# Shaping a minibinder against a DUF4288 protein

A tyrosine on a strand of the target, flanked by an aspartate and a patch of leucines, marks the binding site on this DUF4288 domain-containing protein from Kangiellaceae. The binder is a helical minibinder of 89 residues. All structures and outcomes below are predictions from a structural model, plausible but unverified by measurement.

Target sequence: MKVFVIETHLLGGEQDHGVFECQENAQKYIEQNDSLHGSPEVLQLTVIGHIEQIGVVYAASSYDAEQDLLFFESVYGNRDDAQQAAGANGLVLRRKIIKKSDF

Starting binder sequence: HVPEEDKDQIIDWLIEIVNAIEENKDEEAEEVLRELRALGRKYGLKEVLMNAPFIYHIAYVLRNGGGVEPEEARELIDEHIEEAAKALN

Predicted starting complex, target first:
């Protein structure tokens, strides 16, 4: 399953700001949300692993203690795979995929 | 080994990151994160240094409607603030 993720590079590291069903809506969100800074880009990603719930993914970010930064890893279909990718000191956020109709 | 004034300042800054982001004061949020990191590094406060970028990230996702449940995101923010604050005692 493919999704579209908005990624920026903020002071805290690589940040994902939403998981979208379609590329056009992700791009439209960037254009309509002038408060997004850090050179926002749309990433096309394939959801990794078994999907626990349709319409829900888990975004995983790892923590780099040398830089005190978060690094976005990917999106996962289940929390266990996301947590393994994020590591013990990483962040996993459950995300509802933003559907075309939510725009 | 952390002066009480600096402990209070760290707690205030953890809260201010969230407030600044919610109010669309992105430059203020960045400045606060820099200052918080400076104090965290000065005193070797690993929990502050780890939790601050988590709070910063979650607050942005919540503000931008990034598909998180608002109550879950706010609970996570509060948990990370509390975790950092406990390390100061």
């Amino acid at each position: 399953m493919k999704v579209f993720v908005i990624e920026t590079h903020l002071l805290g590291g690589e940040q994902d700001h939403g998981v979208f069903e379609c590329q056009e809506n992700a791009q439209k969100y960037i254009e309509q949300n002038d408060s997004l800074h850090g050179s926002p880009e749309v990433l096309q990603l394939t959801v990794i692993g078994h999907i626990e719930q349709i319409g829900v993914v888990y975004a995983a970010s790892s923590y780099d203690a040398e830089q005190d930064l978060l690094f976005f890893e990917s999106v996962y279909g289940n929390r266990d795979d996301a947590q393994q990718a994020a590591g013990a000191n990483g962040l996993v956020l459950r995300r509802k995929i933003i559907k075309k109709s939510d725009f | 080994h952390v002066p009480e004034e600096d402990k209070d300042q760290i707690i205030d800054w953890l809260i201010e990151i969230v407030n600044a982001i919610e109010e669309n004061k992105d430059e203020e949020a960045e400045e606060v994160l820099r200052e918080l990191r400076a104090l965290g590094r000065k005193y070797g406060l690993k929990e502050v240094l780890m939790n601050a970028p988590f709070i910063y990230h979650i607050a942005y996702v919540l503000r931008n409607g990034g598909g998180v449940e608002p109550e879950e995101a706010r609970e996570l923010i509060d948990e990370h603030i509390e975790e950092a604050a406990k390390a100061l005692n």

That tyrosine is target Y63. The binder's helix 3 runs from it across target L70, L91 and Q15 toward L36, while helix 2 meets target L11, H37 and D68. Each candidate is made from the incumbent, the best design so far.

## 1. Y56H, H57N and R63A

With Y56H, H57N and R63A, predicted affinity falls sharply. In the starting design, binder Y56 rests on target L10 and G12, binder H57 hydrogen-bonds to target Q15 and D16, and binder R63 grazes target S35. The candidate cannot be placed reliably on the target, so its contacts are unknown. The starting design remains the incumbent.

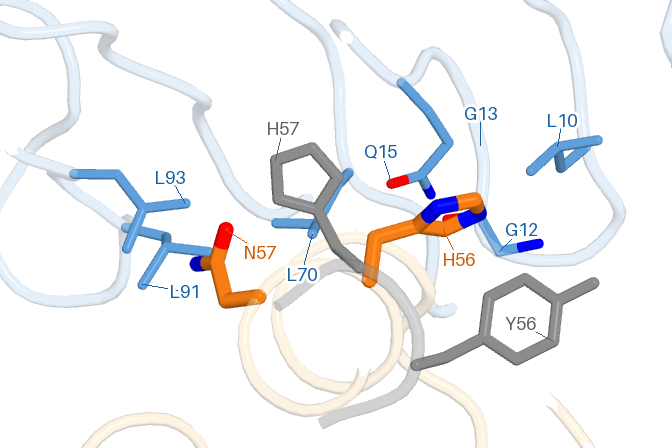
H57N and Y56H, overlaid on the earlier pose near target L10, G12, Q15 and L70, with old side chains gray, new ones orange and target residues blue. These views use one predicted model apiece and draw its polar contacts as dashes; the text goes by what most predictions agree on, which may be fewer bonds.

## 2. N24L and H57N

In the N24L and H57N variant, modelled recognition of the target is far poorer. Binder N24 only brushes target S35 beforehand, and again no dependable bound arrangement emerges. The change shared by both rejected candidates, H57N, is the likely cause, although neither isolates it.

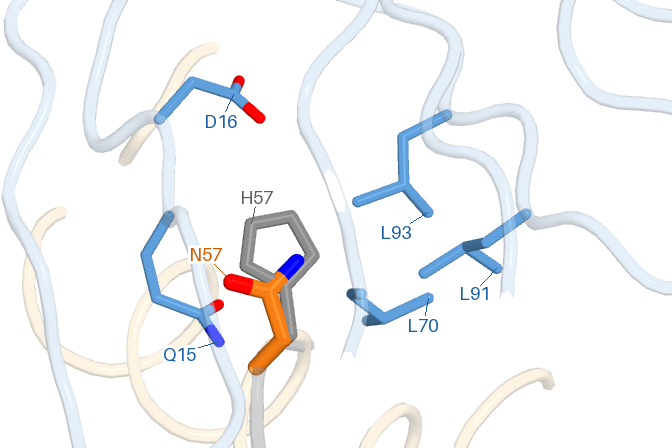
H57N, overlaid on the earlier pose beside target Q15, D16, L70 and L91.

## 3. L49M and L76R

L49M and L76R together appear detrimental to predicted binding and are dropped. Binder M49 still lies against target D68 but lacks the leucine's backbone hydrogen bond to target Y63. On helix 4, binder R76 bonds to the backbone of target V92 yet comes close to target R79. Either the lost bond or repulsion between the arginines could be responsible.

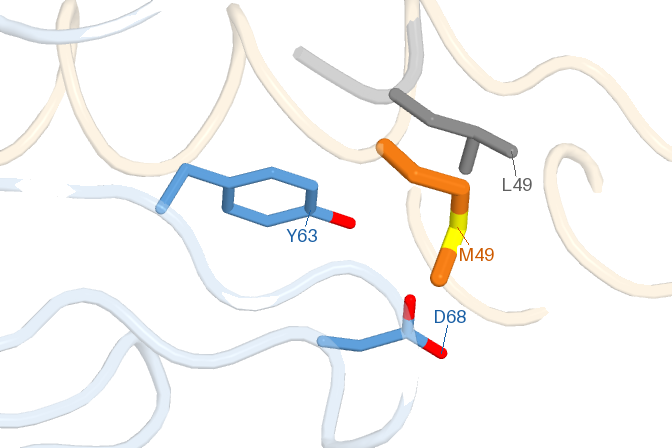
L49M beside target Y63 and D68.

## 4. N51H and F54Q

If N51H and F54Q are introduced into helix 3, binding is expected to improve. Binder Q54 keeps the phenylalanine's contact with target L70 and L91, gives up Y63 and G90, and hydrogen-bonds to the backbone of target N89. Binder position 51 has no steady partner before or after, while binder P53 settles against target G12 and Y63. The changes are not tested separately, and both enter the new incumbent.

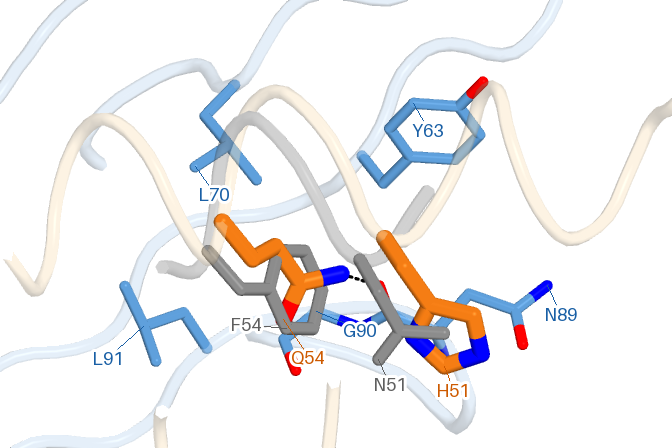
F54Q and N51H, with target Y63, L70, N89 and L91.

## 5. M50W and E69D

Grafting M50W and E69D onto the incumbent loosens its predicted grip. Binder M50 touches target Y63 and N89, whereas W50 touches only Y63. In the binder's loop, D69 loses the glutamate's faint contact with target K96. The indole may sit poorly in this version of helix 3, but its effect cannot be separated from the loop change. Neither is kept.

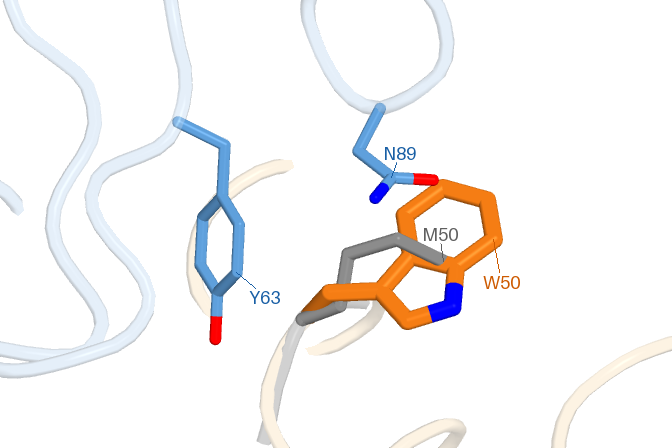
M50W beside target Y63 and N89.

## 6. Y56H

With Y56H alone, affinity is predicted to decrease, so the tyrosine stays. Binder Y56 covers target L10, L11 and G12, of which H56 retains only L10, while adding a hydrogen bond to target Q15. Binder L49 also lets go of target Y63 and D68. A smaller, more polar ring seems a poor substitute on this leucine-rich loop.

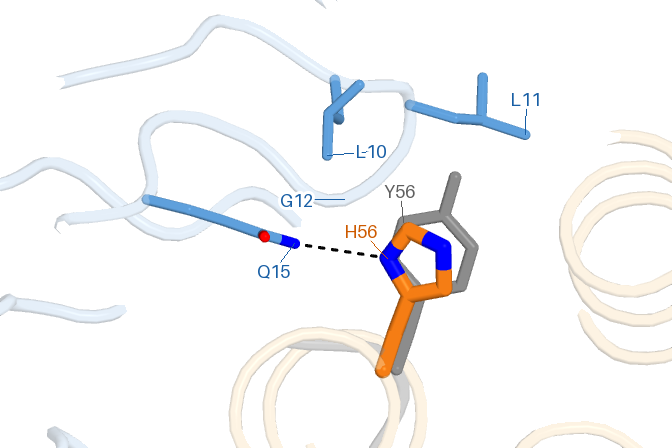
Y56H beside target L10, L11, G12 and Q15.

## 7. D26S and V68Y

In the D26S and V68Y variant, computed recognition is much poorer, and the incumbent stands. Beforehand, binder D26 on helix 2 leans on target H37, and binder V68 in the loop leans on target R95. The candidate has no trustworthy placement. Crowding by the tyrosine and lost contact at the shorter serine are both possible causes.

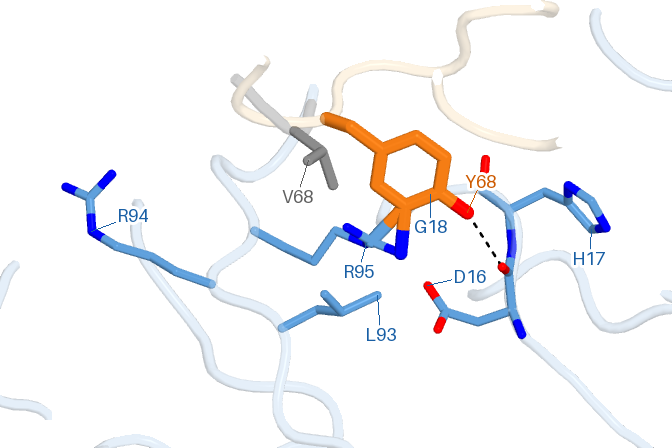
V68Y near target D16, H17, L93 and R95.

## 8. L49V

L49V appears detrimental to modelled binding and is set aside. Like methionine earlier, binder V49 keeps contact with target D68 but loses the backbone hydrogen bond to target Y63. Farther along, binder Y60 gains bonds to the target backbone at S35 and H37, while binder P53 leaves target Y63. Valine branches close to the backbone and may alter how helix 3 sits.

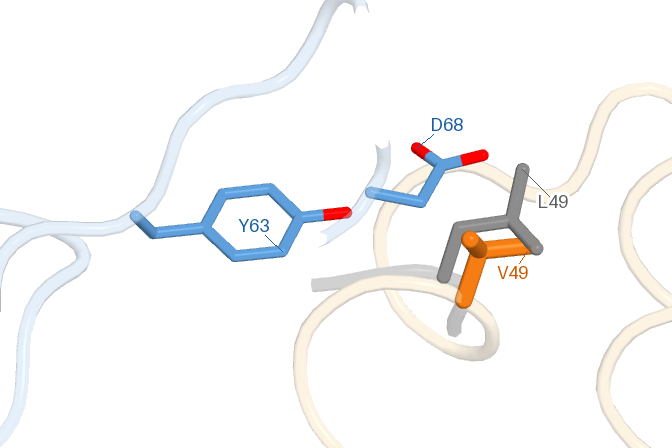
L49V beside target Y63 and D68.

## 9. I58F

If I58F is introduced, binding is predicted to weaken greatly. Binder I58, in the middle of helix 3, sits against target L91, and with F58 no reliable complex is obtained. A rigid aromatic ring is probably too bulky for this spot against the target's strand. The isoleucine is retained.

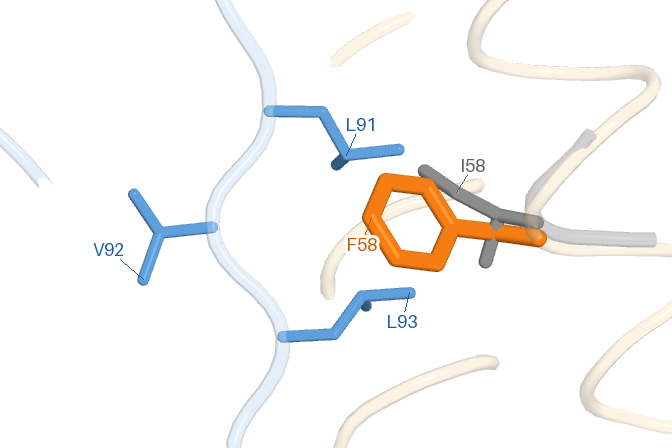
I58F, overlaid on the earlier pose beside target L91, V92 and L93.

## 10. M50R, P53L and Q54F

Grafting M50R, P53L and Q54F onto the incumbent improves its predicted grip. Binder R50 keeps the methionine's contacts with target Y63 and N89. Binder L53 extends the proline's reach from target G12 and Y63 to D68, L69 and L70. Binder F54 regains target Y63 and G90 at the cost of the bond to N89.

Leucine offers more nonpolar surface than proline and generally suits a helix better, which may explain the gain, though no change is isolated. All three pass into the new incumbent, even as binder L49 loses its target contacts.

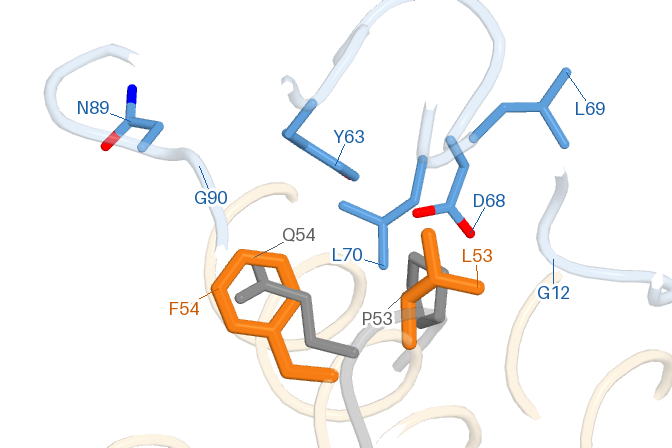
P53L and Q54F among target G12, Y63, D68, L69 and L70.

## 11. L53I and V68L

With L53I and V68L, predicted affinity stays about level, and the incumbent is unchanged. Binder I53 keeps the leucine's partners except target L69. Binder L68, like the valine, only skims target R94 and R95. Both positions seem to tolerate a modest exchange of aliphatic side chains.

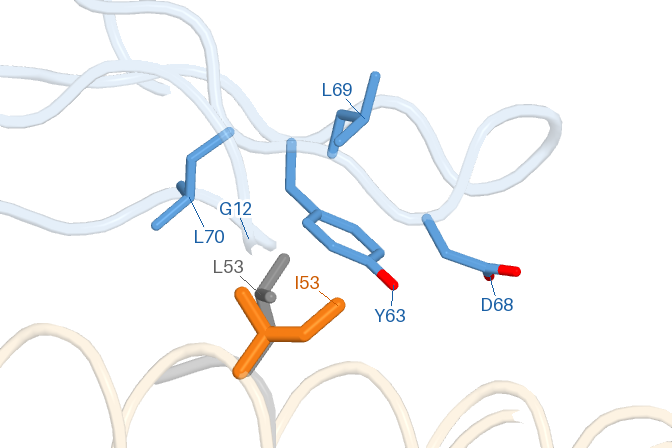
L53I beside target G12, Y63, D68, L69 and L70.

## 12. E23A

In the E23A variant, modelled recognition is essentially intact. This position on binder helix 1 makes no lasting target contact as either glutamate or alanine, which probably explains the indifference. The change is not carried forward.

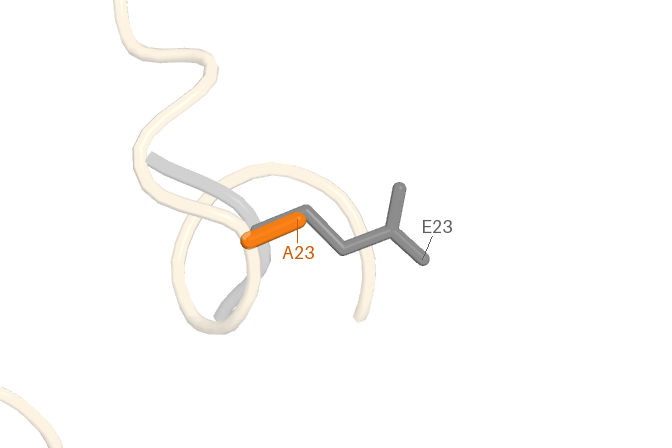
E23A, with no target residue close enough to be drawn.

## 13. F54W

F54W appears highly detrimental to predicted binding and is rejected. Binder W54 keeps target Y63, L70, G90 and L91, adds S61 and S62, and hydrogen-bonds to the backbone of N89. Elsewhere, target D68 trades its salt bridge with binder R37 for bridges with binder R41 and K46. These contacts do not explain so large a loss, though the indole may be too big to fit without strain.

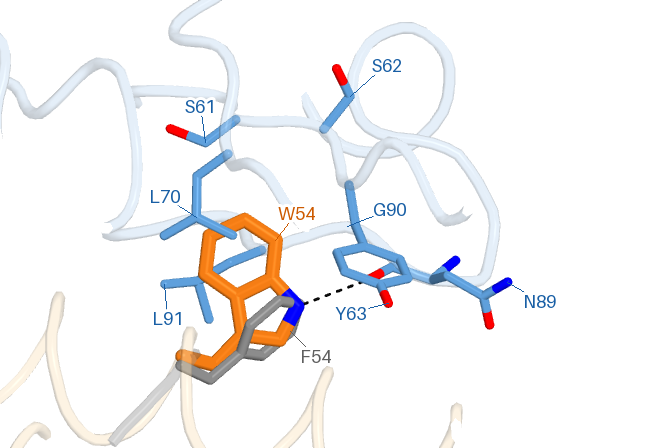
F54W among target S61, S62, Y63, L70, N89 and L91.

## 14. H57W and E72Q

If H57W and E72Q are introduced, binding is expected to weaken, and neither is adopted. Binder W57 keeps the histidine's neighbors and spreads onto target G13 and E14, but now bonds to target Q15 through its backbone. Binder F54 loses target Y63, and binder V61 loses target R95. Binder position 72 hardly meets the target in either form, so the larger ring is the likelier cause.

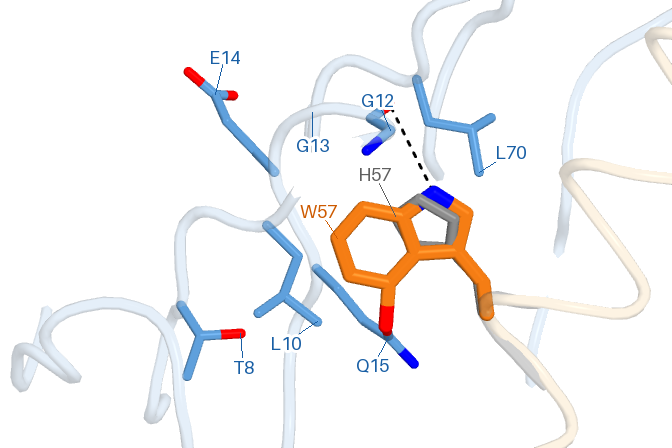
H57W beside target L10, G12, G13, E14, Q15 and L70.

## 15. E79K

Grafting E79K onto the incumbent leaves its computed grip about the same. Neither side chain at this position on binder helix 4 holds a target contact, so the charge reversal probably lies too far away to matter. Binder D26 picks up contact with target H37, without evident benefit. The incumbent keeps E79.

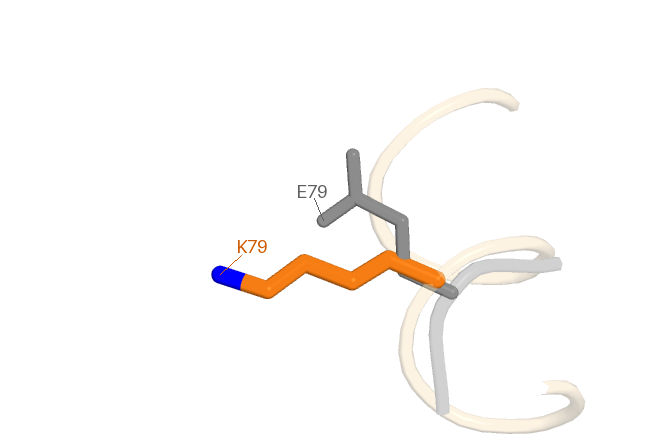
E79K, with no target residue near enough to show.

## 16. R50M, Y56H and H57N

With R50M, Y56H and H57N, affinity is predicted to decrease, and the incumbent holds. Binder M50 preserves contact with target Y63 and N89. Binder H56 only grazes target L10 and Q15, where the tyrosine rests on L10 and L11. Binder N57 stays against target Q15 and L70 and reaches L91, but loses L10 and G12. Thinner coverage of that target loop is a plausible cause, in line with Y56H alone.

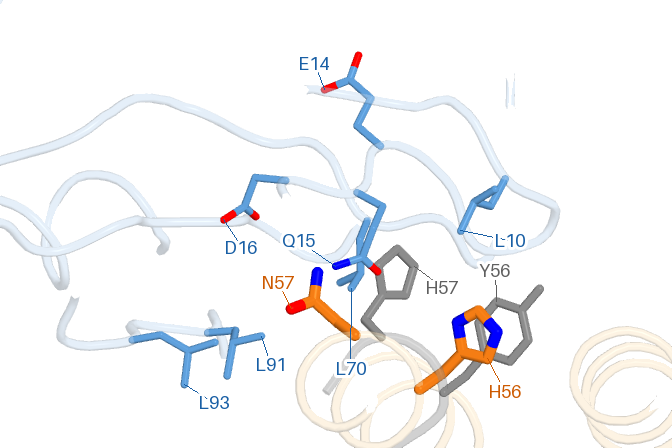
H57N and Y56H near target L10, Q15, L70 and L91.

## 17. L33F, R50S and N64H

In the L33F, R50S and N64H variant, predicted recognition is poorer. Binder F33 meets target L11 as the leucine does. The short binder S50 keeps target Y63 but no longer reaches N89. Binder H64 retains target Y29 and L36 and adds S35, but lacks the asparagine's hydrogen bond to target H17. Any of the changes could contribute, and none is kept.

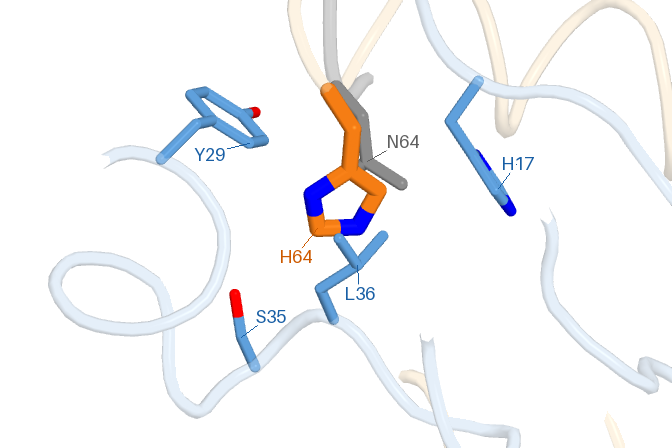
N64H beside target H17, Y29, S35 and L36.

## 18. R50W

R50W appears beneficial to predicted binding and joins the incumbent. Binder W50 lies against target Y63 and N89, as the arginine does, and adds a hydrogen bond to the N89 backbone. In candidate 5, tryptophan misses target N89 in a binder carrying P53, Q54 and D69. With L53 and F54 alongside, the indole may be better oriented, or free to use a backbone partner that Q54 otherwise takes.

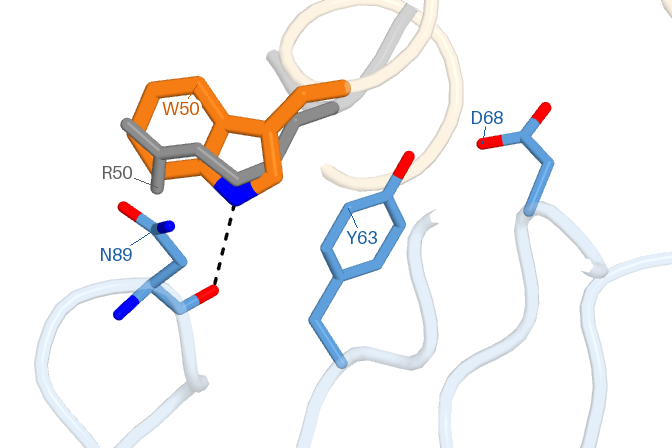
R50W beside target Y63, D68 and N89.

## The final design

Candidate 18 is the best design overall, with predicted binding far better than at the start. Its net changes are M50W, N51H and P53L.

Final binder sequence: HVPEEDKDQIIDWLIEIVNAIEENKDEEAEEVLRELRALGRKYGLKEVLWHALFIYHIAYVLRNGGGVEPEEARELIDEHIEEAAKALN

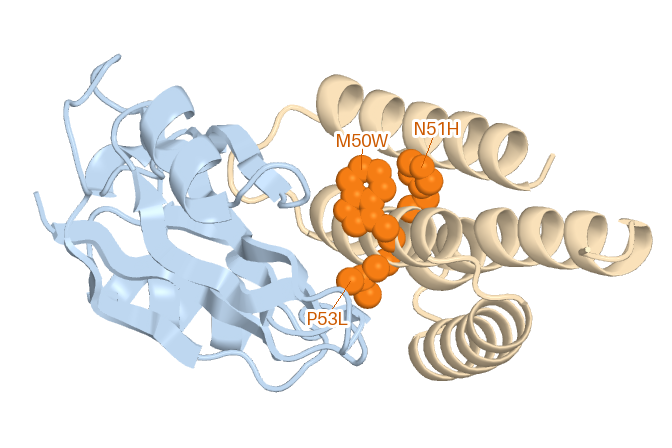
The whole final complex, with the target pale blue, the binder pale orange and the side chains that differ from the start as orange spheres.

## What this target wants from a binder

The predictions favor an interface carried by binder helix 3, with nonpolar side chains sized to the surface around target Y63, L70 and L91. They favor leucine or isoleucine at binder position 53 and isoleucine at 58. Phenylalanine and glutamine at binder position 54 each appear in improved designs, and tryptophan at 50 is favored alongside L53 and F54, where it bonds to the backbone of target N89.

On the other flank, the favored designs keep binder Y56 over target L10 and G12, and binder H57 hydrogen-bonded to target Q15. Support comes from helix 2, where binder L33 meets target L11 and binder R37 pairs with target D68. At the far end, binder N64 bonds to target H17 and Y29, and the binder's glycine loop offers its backbone to target R95 and K96.

The predictions argue most clearly against oversized rings in the binder, namely tryptophan at 54 and phenylalanine at 58, and also against histidine at 56 and valine at 49. Replacing binder H57 or placing tyrosine at 68 looks risky, although both are tested only alongside other changes. Changes at binder positions 23 and 79, outside the interface, make little predicted difference.